# Redesigning an antibody against acyl carrier protein

Our target was the acyl carrier protein of Gammaproteobacteria.

Target sequence: MAHTKQEILDHINGVLVDLFEIEEEKLVPEAKLYDDLDIDSIDTIDLLIELKKFVGRDIDADAFIDARTIGEVADVIHKM

Starting antibody Fv, numbered sequentially along each chain: VH: EVQLVESGGGLVQPGGSLRLSCAASGFTFSTFTMSWVRQAPGKGLEWVSLIGLTGSAIYYADSVKGRFTISRDNSKNTLYLQMNSLRAEDTAVYYCAREGRFKGSTGFDVWGQGTLVTVSS VL: DIQMTQSPSSLSASVGDRVTITCQASQDIGDYLNWYQQKPGKAPKLLIYDATSLQTGVPSRFSGSGSGTDFTFTISSLQPEDIATYYCQQNKGGTWTFGQGTKVEIK

Every structure and every effect on binding described here was computed, not measured.

## Design 1

We began with heavy-chain G55N and S56Y, plus light-chain D50Y. The design ranked far worse than the starting antibody, our incumbent.

In CDR-H2, the backbones of G55 and S56 had hydrogen-bonded to target D62, and the serine side chain to target D60. Light-chain D50 had formed a salt bridge with target K32. The variant could not be placed reliably, and no single replacement could be blamed.

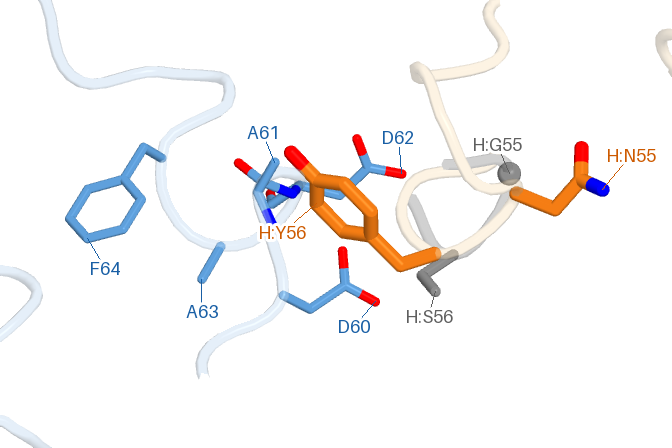
Heavy-chain G55N and S56Y are overlaid on the earlier pose near target D60 and D62, with old side chains gray, new ones orange and target residues blue. Each close-up shows one of several predicted models, with close polar atoms joined by dashes; only those that persist from model to model count as bonds in the text.

## Design 2

Next came heavy-chain T31N and G52E with light-chain D50S. Predicted binding was greatly reduced.

Heavy-chain T31 had rested against target S41, while heavy-chain G52 grazed target D62 and I65. Picture a glutamate there: it could crowd the loop and repel D62. That remained an inference, since no dependable complex emerged.

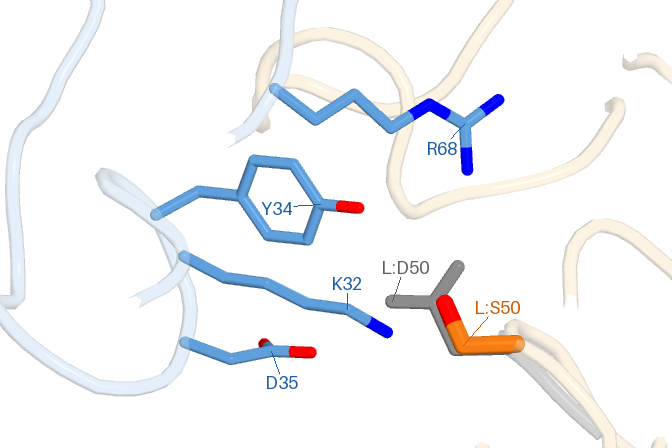
Light-chain D50S is overlaid on the earlier pose beside target K32, Y34, D35 and R68.

## Design 3

Heavy-chain S56G with light-chain N91L was strongly disfavored by the calculation.

Glycine lacked the hydroxyl that had bonded to target D60, and leucine, in CDR-L3, lacked the amide that had bonded to target R68. Either loss may have mattered, but the new arrangement was too uncertain to read.

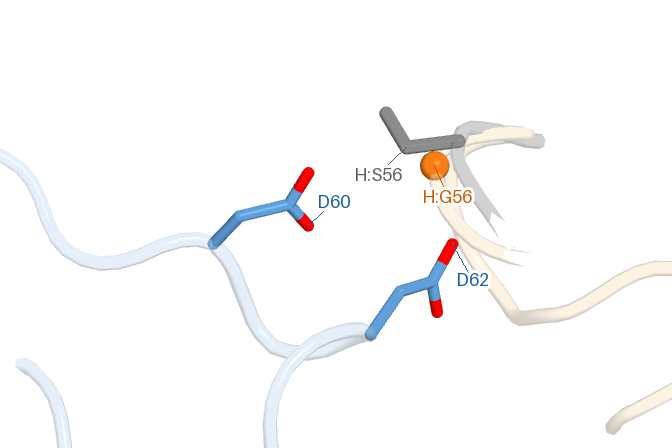
Heavy-chain S56G appears with target D60 and D62.

## Design 4

In CDR-H3, heavy-chain R101T and F102L were predicted to be tolerated, ranking about level with the incumbent, which stayed.

The arginine had bonded to the backbone of target I65, close to the like charge of target R68. In a shifted pose, threonine bonded to target S41 instead. Leucine lay against target T44, F64 and A67, whereas phenylalanine had met D40 and S41. Light-chain hydrogen bonds to target E72 and R68 were lost, perhaps offsetting any gain.

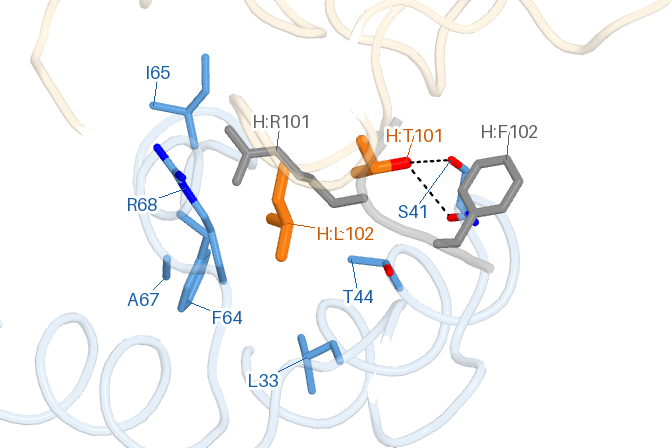
Heavy-chain R101T and F102L appear near target S41, T44 and F64, with the old binder overlaid on the new pose.

## Design 5

What about light-chain D50S alone? Predicted binding was essentially unchanged, and the incumbent remained.

This CDR-L2 position gave up its salt bridge to target K32 and its contacts with target Y34. In exchange, the pose shifted and serine hydrogen-bonded to target D35, which the aspartate had probably repelled. That suggested design 2 had suffered mainly from its heavy-chain replacements.

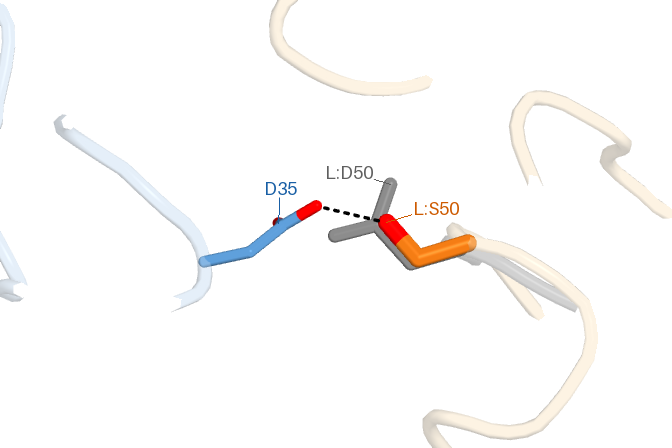
Light-chain D50S appears beside target D35, with the old binder overlaid on the new pose.

## Design 6

Heavy-chain S56G returned, now with light-chain G93A, and the pair ranked worse.

Glycine kept the backbone bond to target D62 but lost the side-chain bond to D60, and neighboring heavy-chain T54 stopped packing against those aspartates. The alanine gained contact with target D66, apparently too little to compensate.

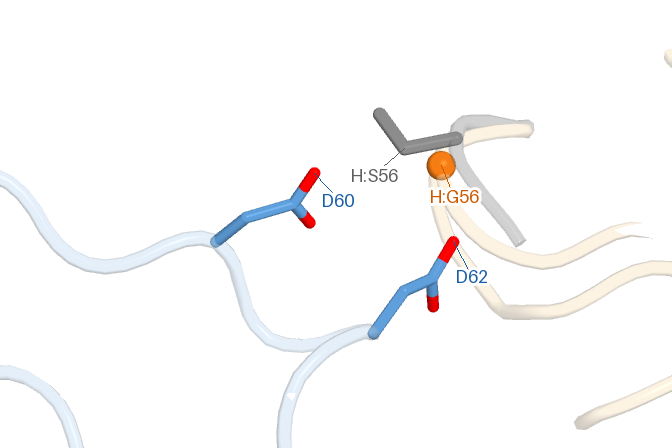
Heavy-chain S56G is drawn beside target D60 and D62.

## Design 7

Heavy-chain R101F and F102M were predicted to be advantageous, and this design became the incumbent.

Consider where these side chains went as the pose shifted. Phenylalanine gave up arginine's bond to the target I65 backbone and settled against target L48, A61 and F64. Position 102 left target D40 and S41, and its methionine reached L33, T44, L48, F64 and V73. Covering this largely hydrophobic surface probably drove the gain. Removing the arginine's charge seemed insufficient, because design 4 had done that too, with smaller side chains.

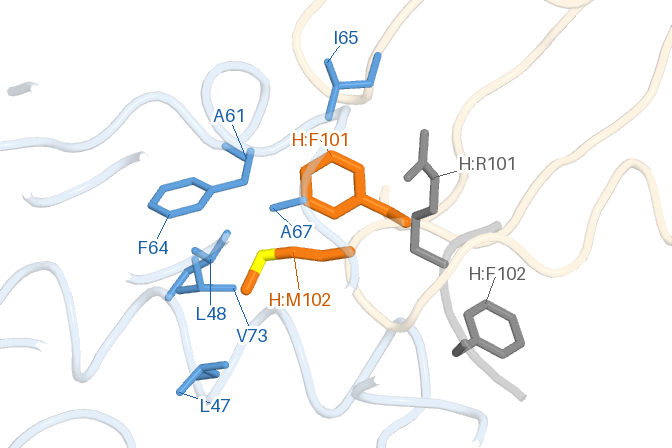
Heavy-chain R101F and F102M appear among target L48, A61, F64 and V73.

## Design 8

On that background came heavy-chain G100R and light-chain Y32R. Predicted binding improved, and both were carried forward.

The glycine had only brushed target S41, whereas its replacement lay against target Y34. In CDR-L1, arginine exchanged tyrosine's hydrogen bond to target E72 for a salt bridge and also bonded to the target D66 backbone. Together these gains presumably outweighed the nearby positive charge of target R68 and losses elsewhere, including the contact between heavy-chain T106 and target Y34.

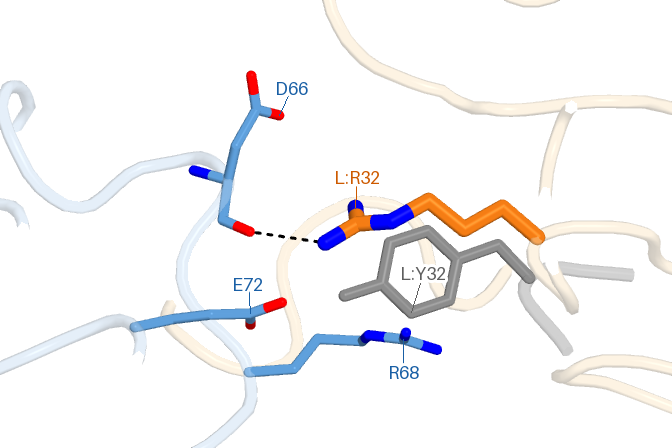
Light-chain Y32R is shown with target D66, R68 and E72.

## Design 9

The calculation favored heavy-chain T106S, which joined the incumbent.

This replacement removed just a methyl group from CDR-H3. Neither the old residue nor the new one touched the target consistently, so the contacts did not explain the result.

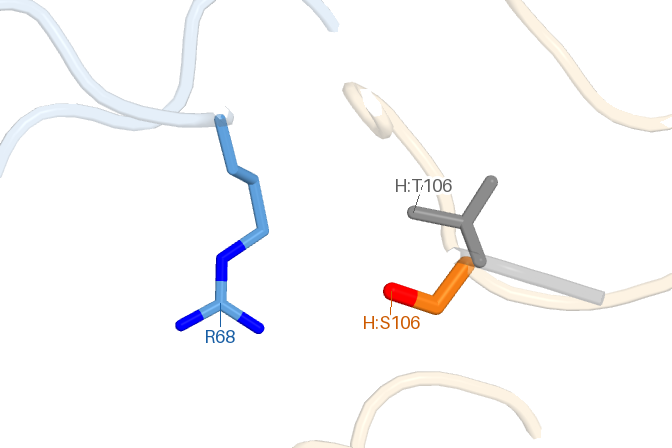
Heavy-chain T106S is drawn with target R68.

## Design 10

Heavy-chain T33G and L53V together were predicted to be damaging.

Valine preserved leucine's backbone bond to target D62, but glycine lost the contact that threonine had made from CDR-H1 to target I65. That loss seemed the likelier cause, although neither replacement was tried alone.

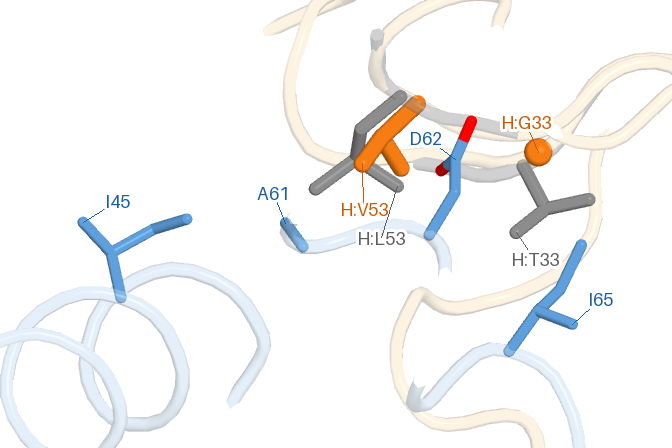
Heavy-chain T33G and L53V appear with target I45, A61, D62 and I65.

## Design 11

By itself, heavy-chain T31N ranked worse than the incumbent.

Threonine had nestled against target S41 and I45, and asparagine retained only I45. Although CDR-H3 gained polar contacts, the threonine, with its hydroxyl and methyl, may have better suited this partly polar, partly greasy spot.

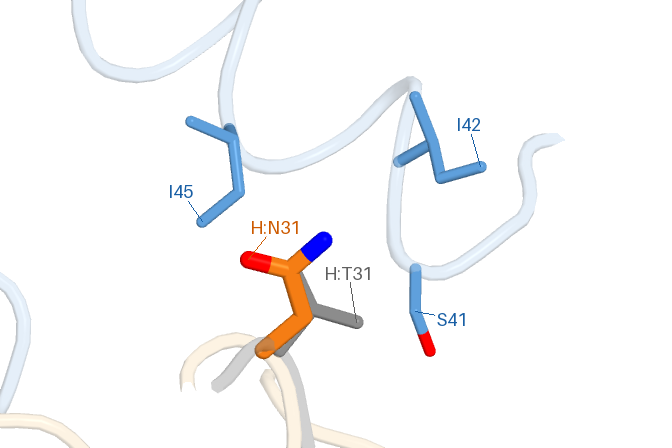
Heavy-chain T31N appears beside target S41, I42 and I45.

## Design 12

When heavy-chain T31N was paired with E99R, predicted binding fell sharply.

The arginine reached the backbone of target I65, whereas glutamate had made no lasting contact. But the asparagine now scarcely met target S41, I42 and I45, and heavy-chain F32 lost S41 too. In this setting, the arginine may have helped draw CDR-H1 away from the target.

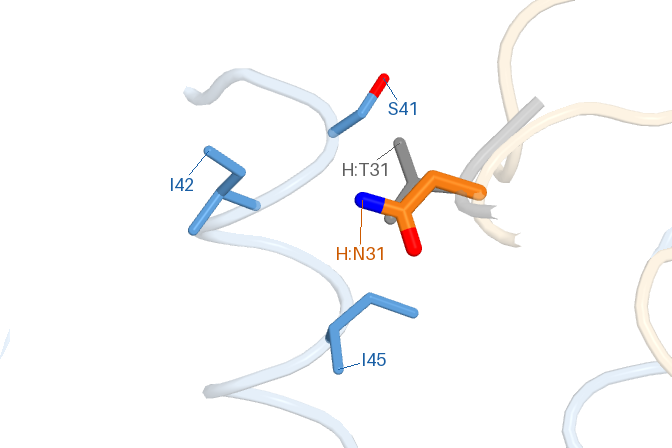
Heavy-chain T31N is shown near target S41, I42 and I45.

## Design 13

Heavy-chain T31I, A57Y and M102H were predicted to be severely damaging.

Isoleucine added contact with target I42, and tyrosine added a hydrogen bond to target D66. Histidine bonded to the target A67 backbone but lost methionine's contacts with target F64 and V73. Possibly the new contacts could not repay that hydrophobic loss, though the three effects were not separated.

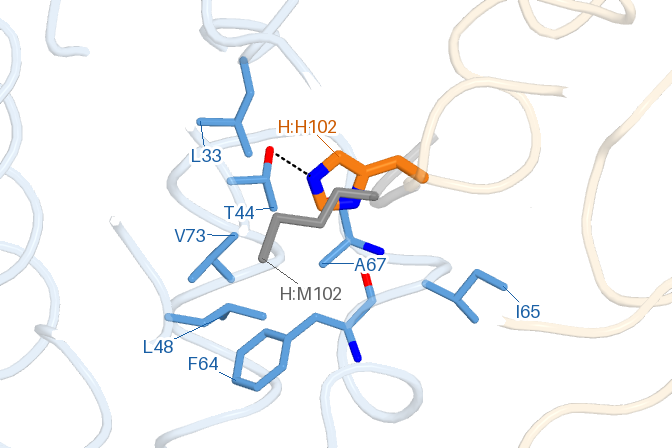
Heavy-chain M102H appears among target L33, T44, F64, A67 and V73.

## Design 14

Heavy-chain G52D, L53I and G55T, all in CDR-H2, ranked far worse.

The backbones at positions 53 and 55 had bonded to target D62, with position 52 close by. No trustworthy pose was obtained, but an added acid could have repelled D62, and replacing the glycines could have strained the loop.

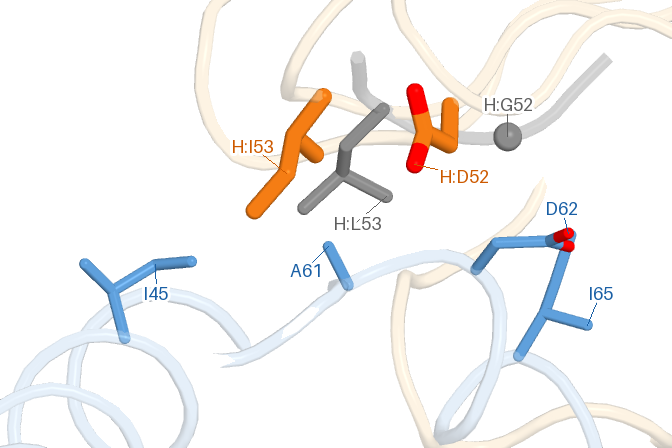
Heavy-chain G52D and L53I are drawn with target I45, A61, D62 and I65.

## Design 15

Heavy-chain E99R, K103D and S105G were favored by the calculation and gave us a new incumbent.

Unlike glutamate, the arginine bonded to the target I65 backbone and formed a salt bridge with target D66. Lysine had hardly engaged the target, but aspartate lay against target Y34, and its backbone bonded to that of target A67, as did the backbone of heavy-chain G104. Position 105 let go of Y34. Elsewhere, heavy-chain R100 gained a salt bridge to target D35, while light-chain D31 lost its bridge to target K32.

Recall that E99R had also appeared in the disfavored design 12. Its value probably depended on the accompanying replacements.

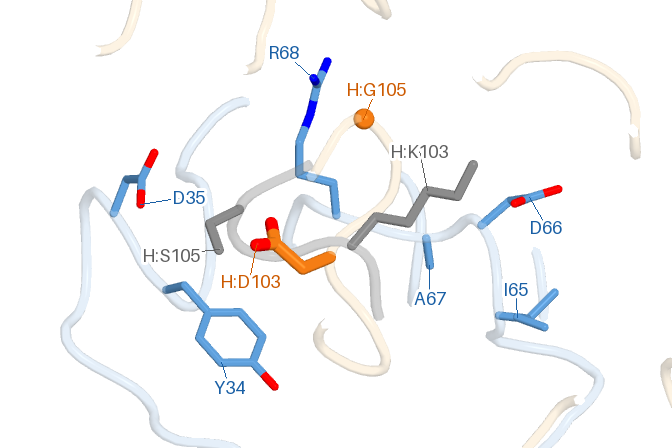
Heavy-chain K103D and S105G appear with target Y34, D66, A67 and R68.

## What the predictions favored

Design 15 was the best overall, with predicted binding far better than at the start. It carried heavy-chain E99R, G100R, R101F, F102M, K103D, S105G and T106S, plus light-chain Y32R.

Final sequences: VH: EVQLVESGGGLVQPGGSLRLSCAASGFTFSTFTMSWVRQAPGKGLEWVSLIGLTGSAIYYADSVKGRFTISRDNSKNTLYLQMNSLRAEDTAVYYCARRRFMDGGSGFDVWGQGTLVTVSS VL: DIQMTQSPSSLSASVGDRVTITCQASQDIGDRLNWYQQKPGKAPKLLIYDATSLQTGVPSRFSGSGSGTDFTFTISSLQPEDIATYYCQQNKGGTWTFGQGTKVEIK

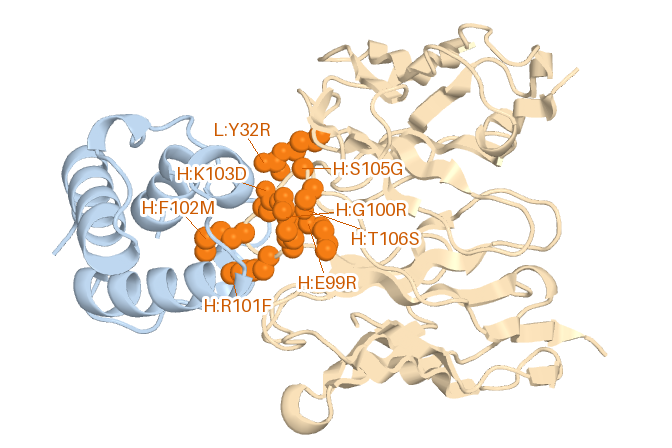
The whole final complex is shown with the target pale blue, the binder pale orange and side chains that differ from the start as orange spheres.

So what did this target want? The predictions favored large hydrophobic side chains at heavy-chain 101 and 102, phenylalanine and methionine, covering the patch around target L33, L48, F64 and V73. Around that patch, they favored combinations in which arginines at heavy-chain 99 and 100 and light-chain 32 met target D66, D35 and E72, respectively. Heavy-chain D103 and G104 supplied backbone pairing with target A67, and serine was preferred at heavy-chain 106 for no evident reason.

They also favored keeping heavy-chain T31 against target S41 and I45, heavy-chain T33 against target I65, and the small residues of CDR-H2. There, the backbone of heavy-chain 53 to 57 cradled target D62, while the hydroxyls at 54 and 56 reached target D60.

As for what to avoid, asparagine at heavy-chain 31 was disfavored on its own. Acids at heavy-chain 52, larger residues at 55, loss of the serine at 56 and histidine at 102 appeared only in disfavored combinations, so those warnings were less certain.